Engineer: The target is an Immunity protein 35 domain-containing protein from Chryseobacterium sp. Leaf405.
Target sequence: MLTDKEMLEIANKYIKELEQQTNMELEIPKDFVRKSYGNIYDYVGKNRRLAGNAPFLVENMTGKIVVFGTSEDDNYYIREYEAGRWPKISMKKS
Starting nanobody, numbered straight along the chain like the target: DVQLVESGGGLVQPGGSLRLSCAASESFSLSGITAWYRQGPGEQRELVAVIFTGGDTFYADSVKGRFTISRDNAKNMVYLLMSNLRPEDTAVYYCNRLTNDPWGQGTQVTVSS

This is the structural model for those sequences.
Amino acid sequence: MLTDKEMLEIANKYIKELEQQTNMELEIPKDFVRKSYGNIYDYVGKNRRLAGNAPFLVENMTGKIVVFGTSEDDNYYIREYEAGRWPKISMKKS
Amino acid sequence: DVQLVESGGGLVQPGGSLRLSCAASESFSLSGITAWYRQGPGEQRELVAVIFTGGDTFYADSVKGRFTISRDNAKNMVYLLMSNLRPEDTAVYYCNRLTNDPWGQGTQVTVSS
Repeated sequence: MLTDKEMLEIANKYIKELEQQTNMELEIPKDFVRKSYGNIYDYVGKNRRLAGNAPFLVENMTGKIVVFGTSEDDNYYIREYEAGRWPKISMKKS
Repeated sequence: DVQLVESGGGLVQPGGSLRLSCAASESFSLSGITAWYRQGPGEQRELVAVIFTGGDTFYADSVKGRFTISRDNAKNMVYLLMSNLRPEDTAVYYCNRLTNDPWGQGTQVTVSS
């Protein structure tokens, strides 16, 4: 099981990739949500406000990054993830 | 559908070395975030190493200093070089992306004298 330090290391490296994709400087705030299955991080722009950013989970067993959506509040995506309904699964039309 | 295919496993003595390979079954690129996992007998699958798009790496503490993840973009391959192998490294090894990809069949590594 990954430690908080290991999950944060993965999260920071993922944000580095997002910086390249968005051509922006990003940072992860010190606040995060700890769950039994992993840690949920947010991110912000260092120098300007972001539009459309979403929190992401780093799973503590696998290190998988689960990106939440932006059309609902964070608690909605957390509930959907815990119920096995997020992320959405393409049923046969992939 | 994309399927990642692991190879290079085998039987090796303690202290030995082995290089695992990860290939895609389609023509998609392995230049993104790719990871190696392992699952020992009766254990849950655990993260071993990650290589990020920019080439940064992450290693679980249990393998740090002994295993090296690398990527060859020209060959579209990701590798895991395992050195100084121990009996507790015995497992089926899987590669996967840090996304919702299906698991492959894996490649067995057995470390035994």
Structures and binding changes here are all computed predictions; none has been measured.

Engineer: The first mutation is F52L. F52 is in CDR2, against target residues I10, K13 and E17. Should this variant be considered a downgrade from the parent sequence?

Analyst: Yes, a large downgrade, as predicted. With L52 the model no longer settles on a confident interface. Leucine is greasy but lacks the aromatic ring, so the ring itself probably matters here.

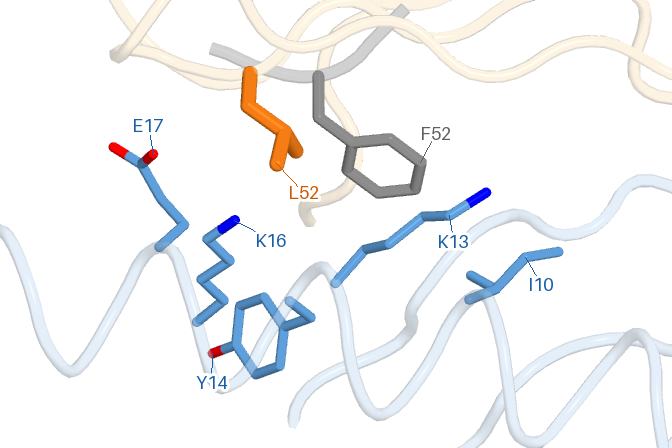
Close-up of F52L, with the old side chain in gray, the new one in orange and target residues I10, K13, Y14, K16 and E17 in blue. Each close-up shows one of several predicted models, with close polar atoms joined by dashes; the discussion ignores those that don't recur across predictions.

Engineer: Next is D56N, also in CDR2. D56 contacts target K13 and forms a salt bridge with target K16. How would you classify its effect on affinity: enhancing, neutral or detrimental?

Analyst: Detrimental, and strongly so in the predictions. The placement of N56 against the target is uncertain. Asparagine is close to aspartate in size but carries no charge, so the likely loss is the attraction to the two lysines.

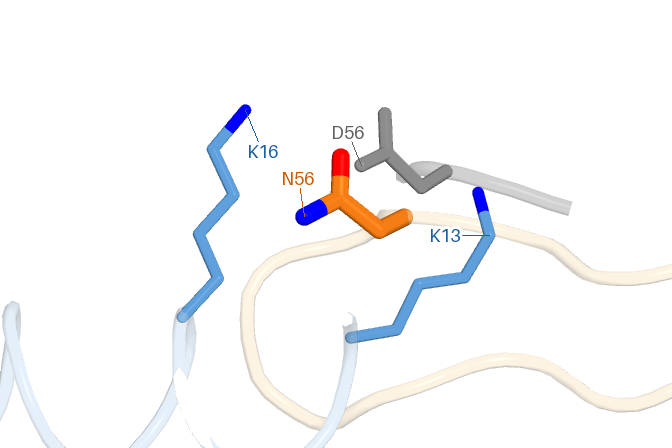
Close-up of D56N beside target residues K13 and K16.

Engineer: T99F moves to CDR3. The backbone of T99 hydrogen-bonds to target K64. Does binding get better or worse?

Analyst: Most likely neither; the predicted change is negligible, and the parent sequence stays as it was. F99 keeps that backbone bond and adds contact with target I65, while the backbone of binder D61 gains a hydrogen bond to target E6. The extra contacts evidently don't add up to a predicted gain.

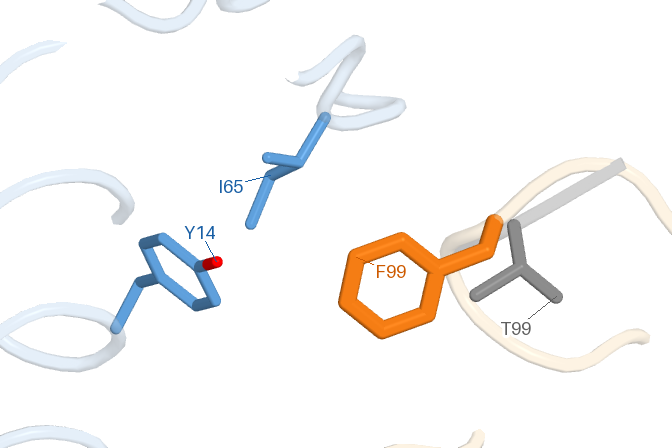
Close-up of T99F near target residues Y14 and I65.

Engineer: Y59R, at the end of CDR2. Y59 has no steady contact with the target. Briefly, what happens to binding?

Analyst: No real effect is predicted. R59 finds no steady partner either, though the same D61 backbone bond to target E6 appears. A side chain that stays clear of the target probably has little direct say in binding, whatever its charge.

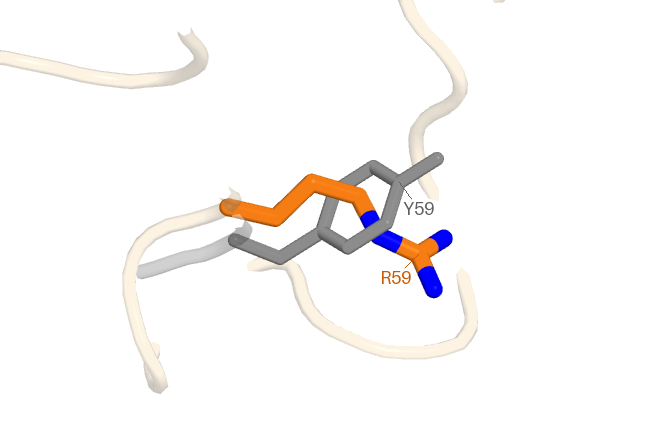
Close-up of Y59R, with no target residue close enough to be drawn.

Engineer: L98I, in CDR3. L98 rests on target G63 and K64. Is this variant a downgrade from the parent sequence?

Analyst: No, essentially a lateral move by prediction. I98 keeps both contacts and also reaches target I65, while the backbone of binder L47 pairs with that of target M61. Isoleucine is as large and as greasy as leucine, which likely explains why it is tolerated.

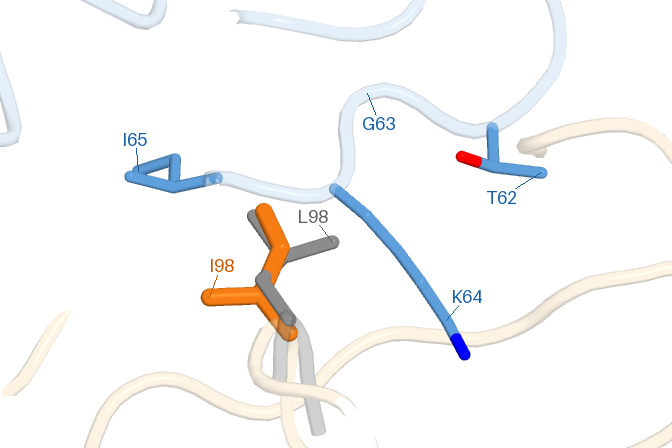
Close-up of L98I with target residues T62, G63, K64 and I65.

Engineer: Back to position 56 with D56W. The parent sequence still has D56 contacting target K13 and bridging to target K16. Enhancing, neutral or detrimental?

Analyst: Detrimental, again by a large predicted margin. The model can't place W56 with confidence. Tryptophan brings bulk but no negative charge, so it probably can't replace what aspartate offers the lysines.

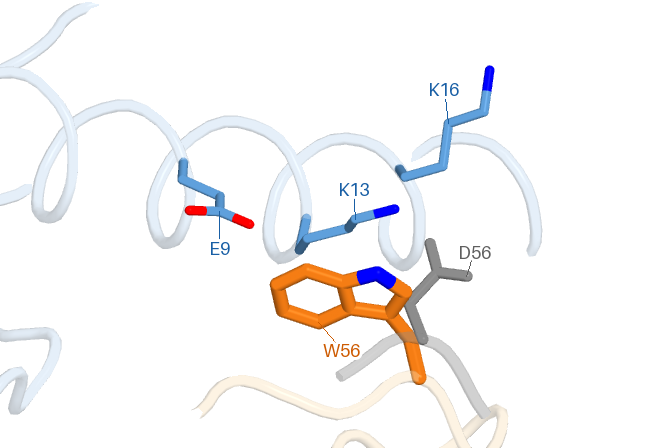
Close-up of D56W with target residues E9, K13 and K16.

Engineer: F58L, in CDR2. F58 lies against target L2, E6, E9 and I10. Better or worse binding?

Analyst: Worse, most likely, by a plain margin. The pose around L58 is no longer reliable. Leucine keeps the greasy character but not the aromatic ring, and that ring probably helps to cover this mixed patch.

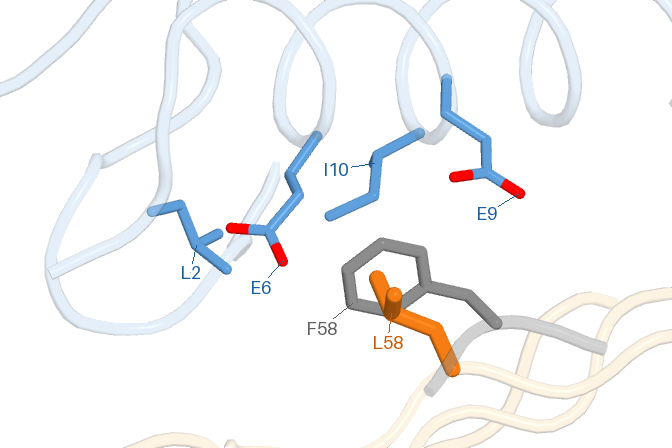
Close-up of F58L with target residues L2, E6, E9 and I10.

Engineer: F52A, then. F52 still sits against target I10, K13 and E17. What does the mutation do to binding?

Analyst: It impairs it badly, according to the predictions. No dependable interface forms around A52. Alanine's single methyl group is probably far too small to fill the space of a phenylalanine.

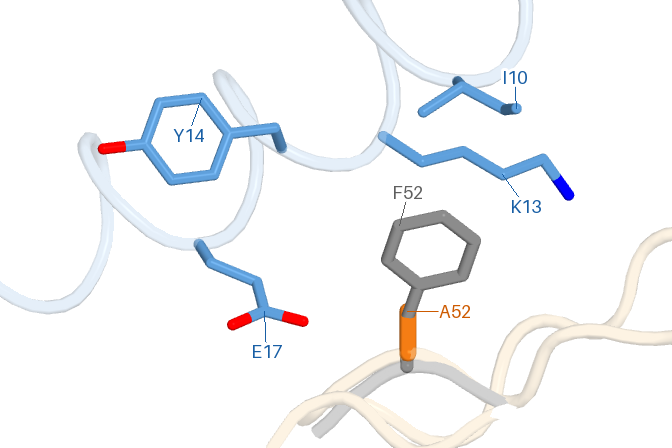
Close-up of F52A, the variant laid onto the earlier design's pose, with target residues I10, K13, Y14 and E17.

Engineer: G54S, in the CDR2 loop. G54 only grazes target E17. Would this be a downgrade?

Analyst: No, the predictions make it a lateral move. The backbone of S54 now hydrogen-bonds to E17, yet the ranking hardly shifts. The contacts alone don't say why that bond brings no benefit.

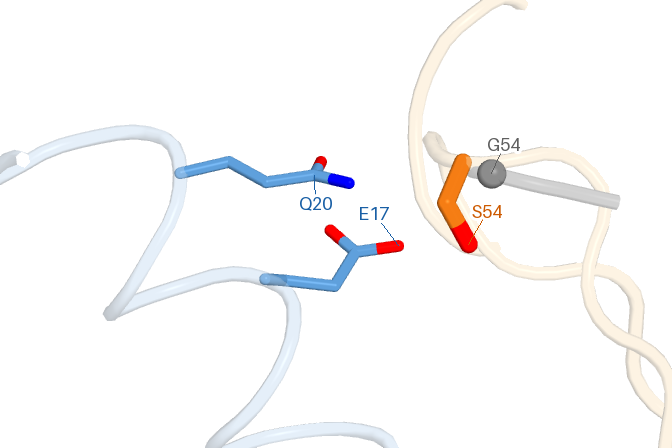
Close-up of G54S near target residues E17 and Q20.

Engineer: T53R, one residue earlier. T53 hydrogen-bonds to target E17 through its backbone and also through its side chain. How would you classify the mutation?

Analyst: Detrimental, by a plain predicted margin. The model loses confidence in how R53 meets the target. Arginine's positive charge might have been expected to suit E17, so charge alone doesn't account for this; its much greater bulk may be the problem.

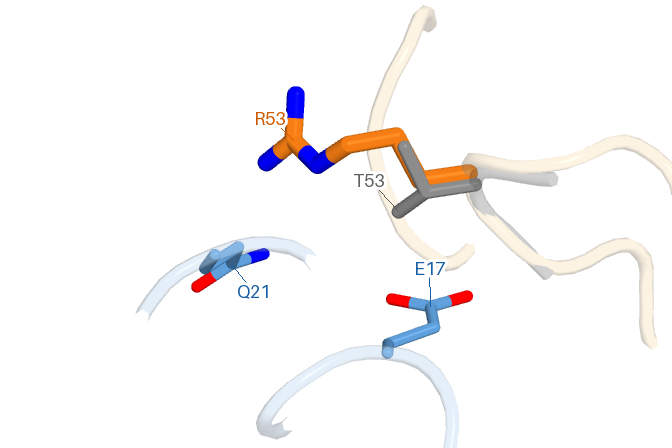
Close-up of T53R near target residues E17 and Q21.

Engineer: L98V returns to CDR3, where L98 touches target G63 and K64. Does binding get better or worse?

Analyst: Worse, most likely, and plainly so. V98 has no trustworthy placement. Valine is as greasy as leucine and isoleucine but one carbon smaller, so it probably fills the site less well.

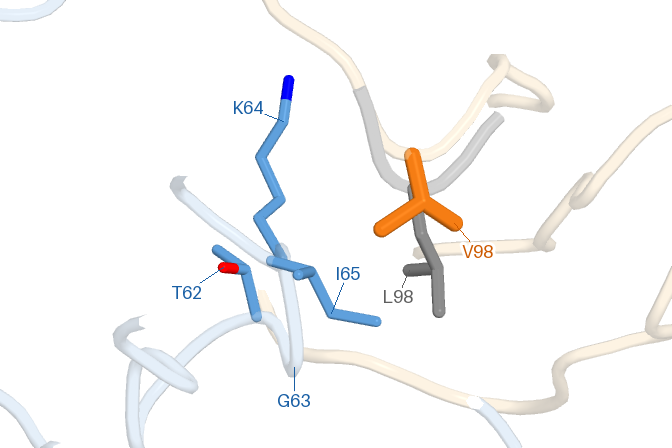
Close-up of L98V with target residues T62, G63, K64 and I65.

Engineer: G54T, where G54 makes only slight contact with target E17. In brief, its effect on binding?

Analyst: It is predicted to improve it, so G54T is carried forward into the parent sequence. T54 now rests against E17. Threonine has a methyl group that serine lacks, and that added surface is a likely source of the gain.

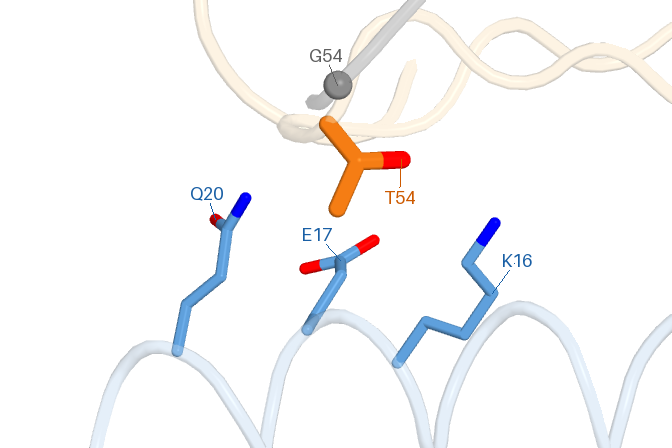
Close-up of G54T with target residues K16, E17 and Q20.

Engineer: On that new parent sequence, L98R. L98 is still the residue over target G63 and K64. Is the variant a downgrade?

Analyst: Yes, a large one in the predictions. R98 leaves the modelled interface unsettled. A positive charge beside target K64 is probably unwelcome, and the greasy contact is lost as well.

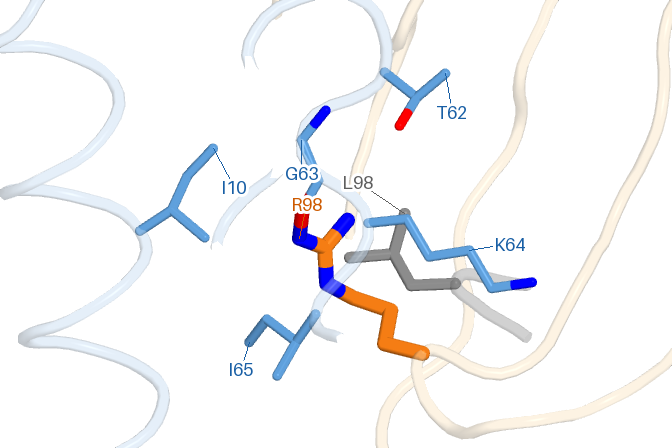
Close-up of L98R with target residues I10, T62, G63, K64 and I65.

Engineer: N100G, also in CDR3. N100 makes only marginal contact with target K64 and P87. Enhancing, neutral or detrimental?

Analyst: Enhancing, as predicted, so N100G joins G54T in the parent sequence. G100 itself touches K64 only lightly, but the backbone of binder L98 now pairs with that of target I65. Glycine's lack of a side chain may let the loop settle closer, though that is an inference.

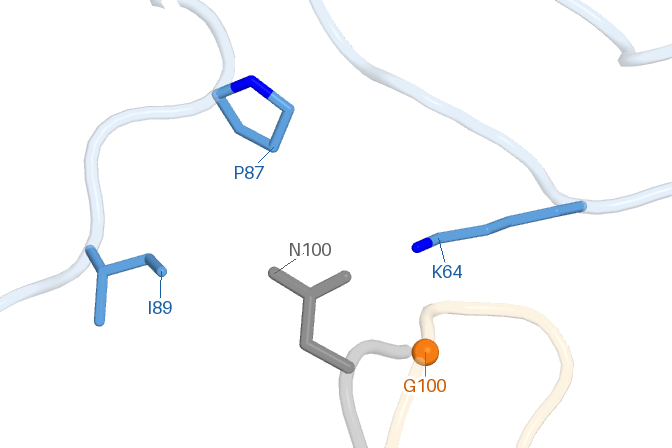
Close-up of N100G near target residues K64, P87 and I89.

Engineer: F58H. F58 covers target L2, E6, E9 and I10. Better or worse binding with histidine there?

Analyst: Worse, most likely, and by a wide margin. The model finds no convincing arrangement for H58. Histidine is aromatic too, but smaller and more polar, so a ring alone doesn't seem to be enough beside L2 and I10.

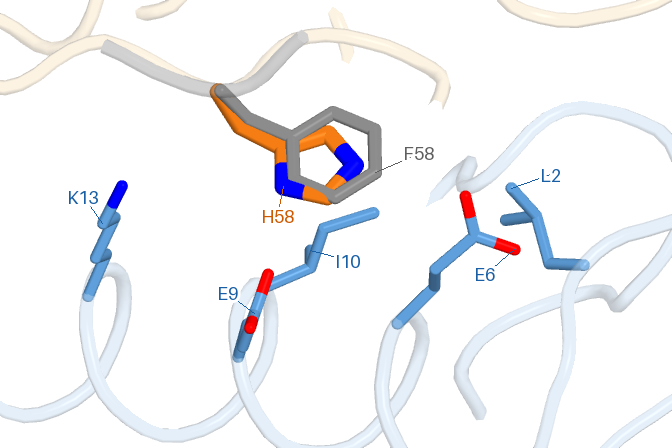
Close-up of F58H with target residues L2, E6, E9, I10 and K13.

Engineer: L98G. In the current parent sequence L98 contacts target G63, K64 and I65, and its backbone pairs with that of I65. What becomes of binding?

Analyst: The predictions have it severely impaired. G98 merely brushes K64 and I65, and the backbone pairing is gone. With no side chain, glycine has nothing greasy to offer these residues.

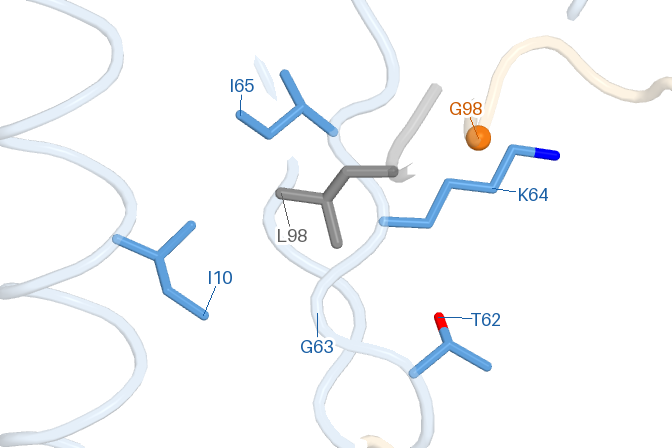
Close-up of L98G with target residues I10, T62, G63, K64 and I65.

Engineer: I33P, in CDR1. I33 rests against target E17. Should this one be considered a downgrade?

Analyst: No, an upgrade, and a large one by prediction; I33P is carried forward too. P33 keeps the contact with E17, and binder T54 now also reaches target Q20. Those modest changes don't fully explain so large a gain; proline's stiffness may help to hold the loop ready.

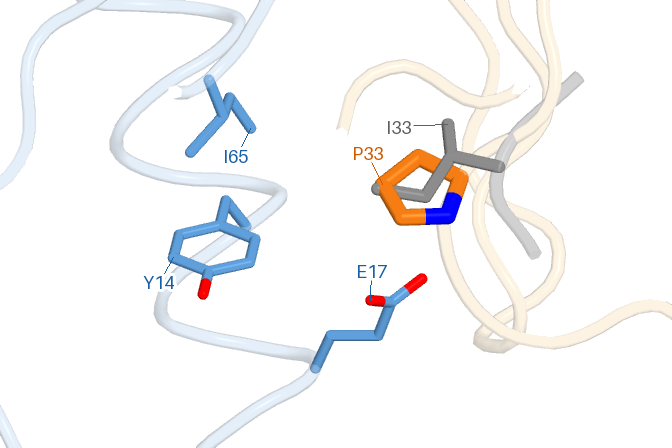
Close-up of I33P with target residues Y14, E17 and I65.

Engineer: F52D, on the updated parent sequence. F52 now touches target Y14 as well as I10, K13 and E17. How would you classify this mutation?

Analyst: Detrimental, with a large predicted loss. D52 has no confident position at the interface. Aspartate is small and charged where the target meets a greasy ring, and it would probably be repelled by E17.

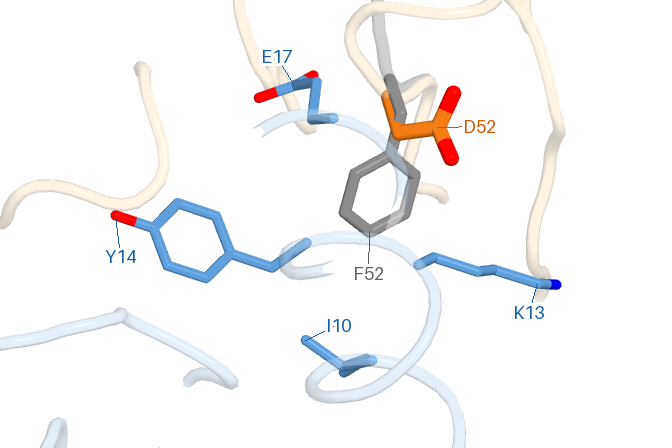
Close-up of F52D, the variant laid onto the earlier design's pose, with target residues I10, K13, Y14 and E17.

Engineer: Which design comes out on top overall?

Analyst: The one carrying G54T + N100G + I33P, predicted to bind far better than the starting nanobody.
Best design: DVQLVESGGGLVQPGGSLRLSCAASESFSLSGPTAWYRQGPGEQRELVAVIFTTGDTFYADSVKGRFTISRDNAKNMVYLLMSNLRPEDTAVYYCNRLTGDPWGQGTQVTVSS

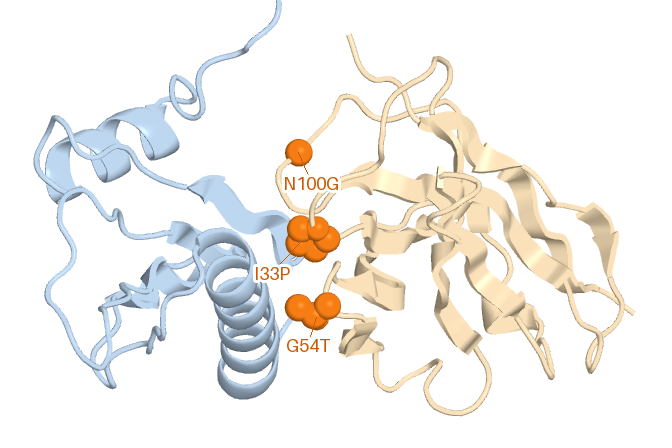
The whole final complex, with the target in pale blue, the binder in pale orange and the side chains that differ from the start as orange spheres.

Engineer: What, then, does this target want from a binder?

Analyst: The predictions favor a CDR2 that presents two phenylalanines and an aspartate to the target's helices. F52 meets I10, K13, Y14 and E17, and leucine, alanine and aspartate all fail there. F58 covers L2, E6, E9 and I10, where neither leucine nor histidine suffices. Both positions seem to need a ring that is large and greasy. Position 56 appears to need a negative charge for K13 and K16, since neutral asparagine and tryptophan both lose heavily.

Around E17, small side chains look best: threonine at 53 rather than arginine, and threonine at 54, where serine adds nothing over glycine. Proline at 33 is strongly favored, for reasons the contacts only partly show.

In CDR3, position 98 wants a greasy side chain of leucine's or isoleucine's size against G63, K64 and I65. Valine falls short, and glycine and arginine do much worse. Glycine at 100 is favored, perhaps through the backbone of its neighbors. Positions 59 and 99 tolerate the one change tried at each, so they look like poor places to seek gains. Y37 and L47 also touch the target, at T62 and, for L47, L2, but neither was varied, so their importance remains open.

The things to avoid, then, are shrinking or charging the greasy contacts, removing the charge at 56, and assuming that an extra contact always means stronger predicted binding.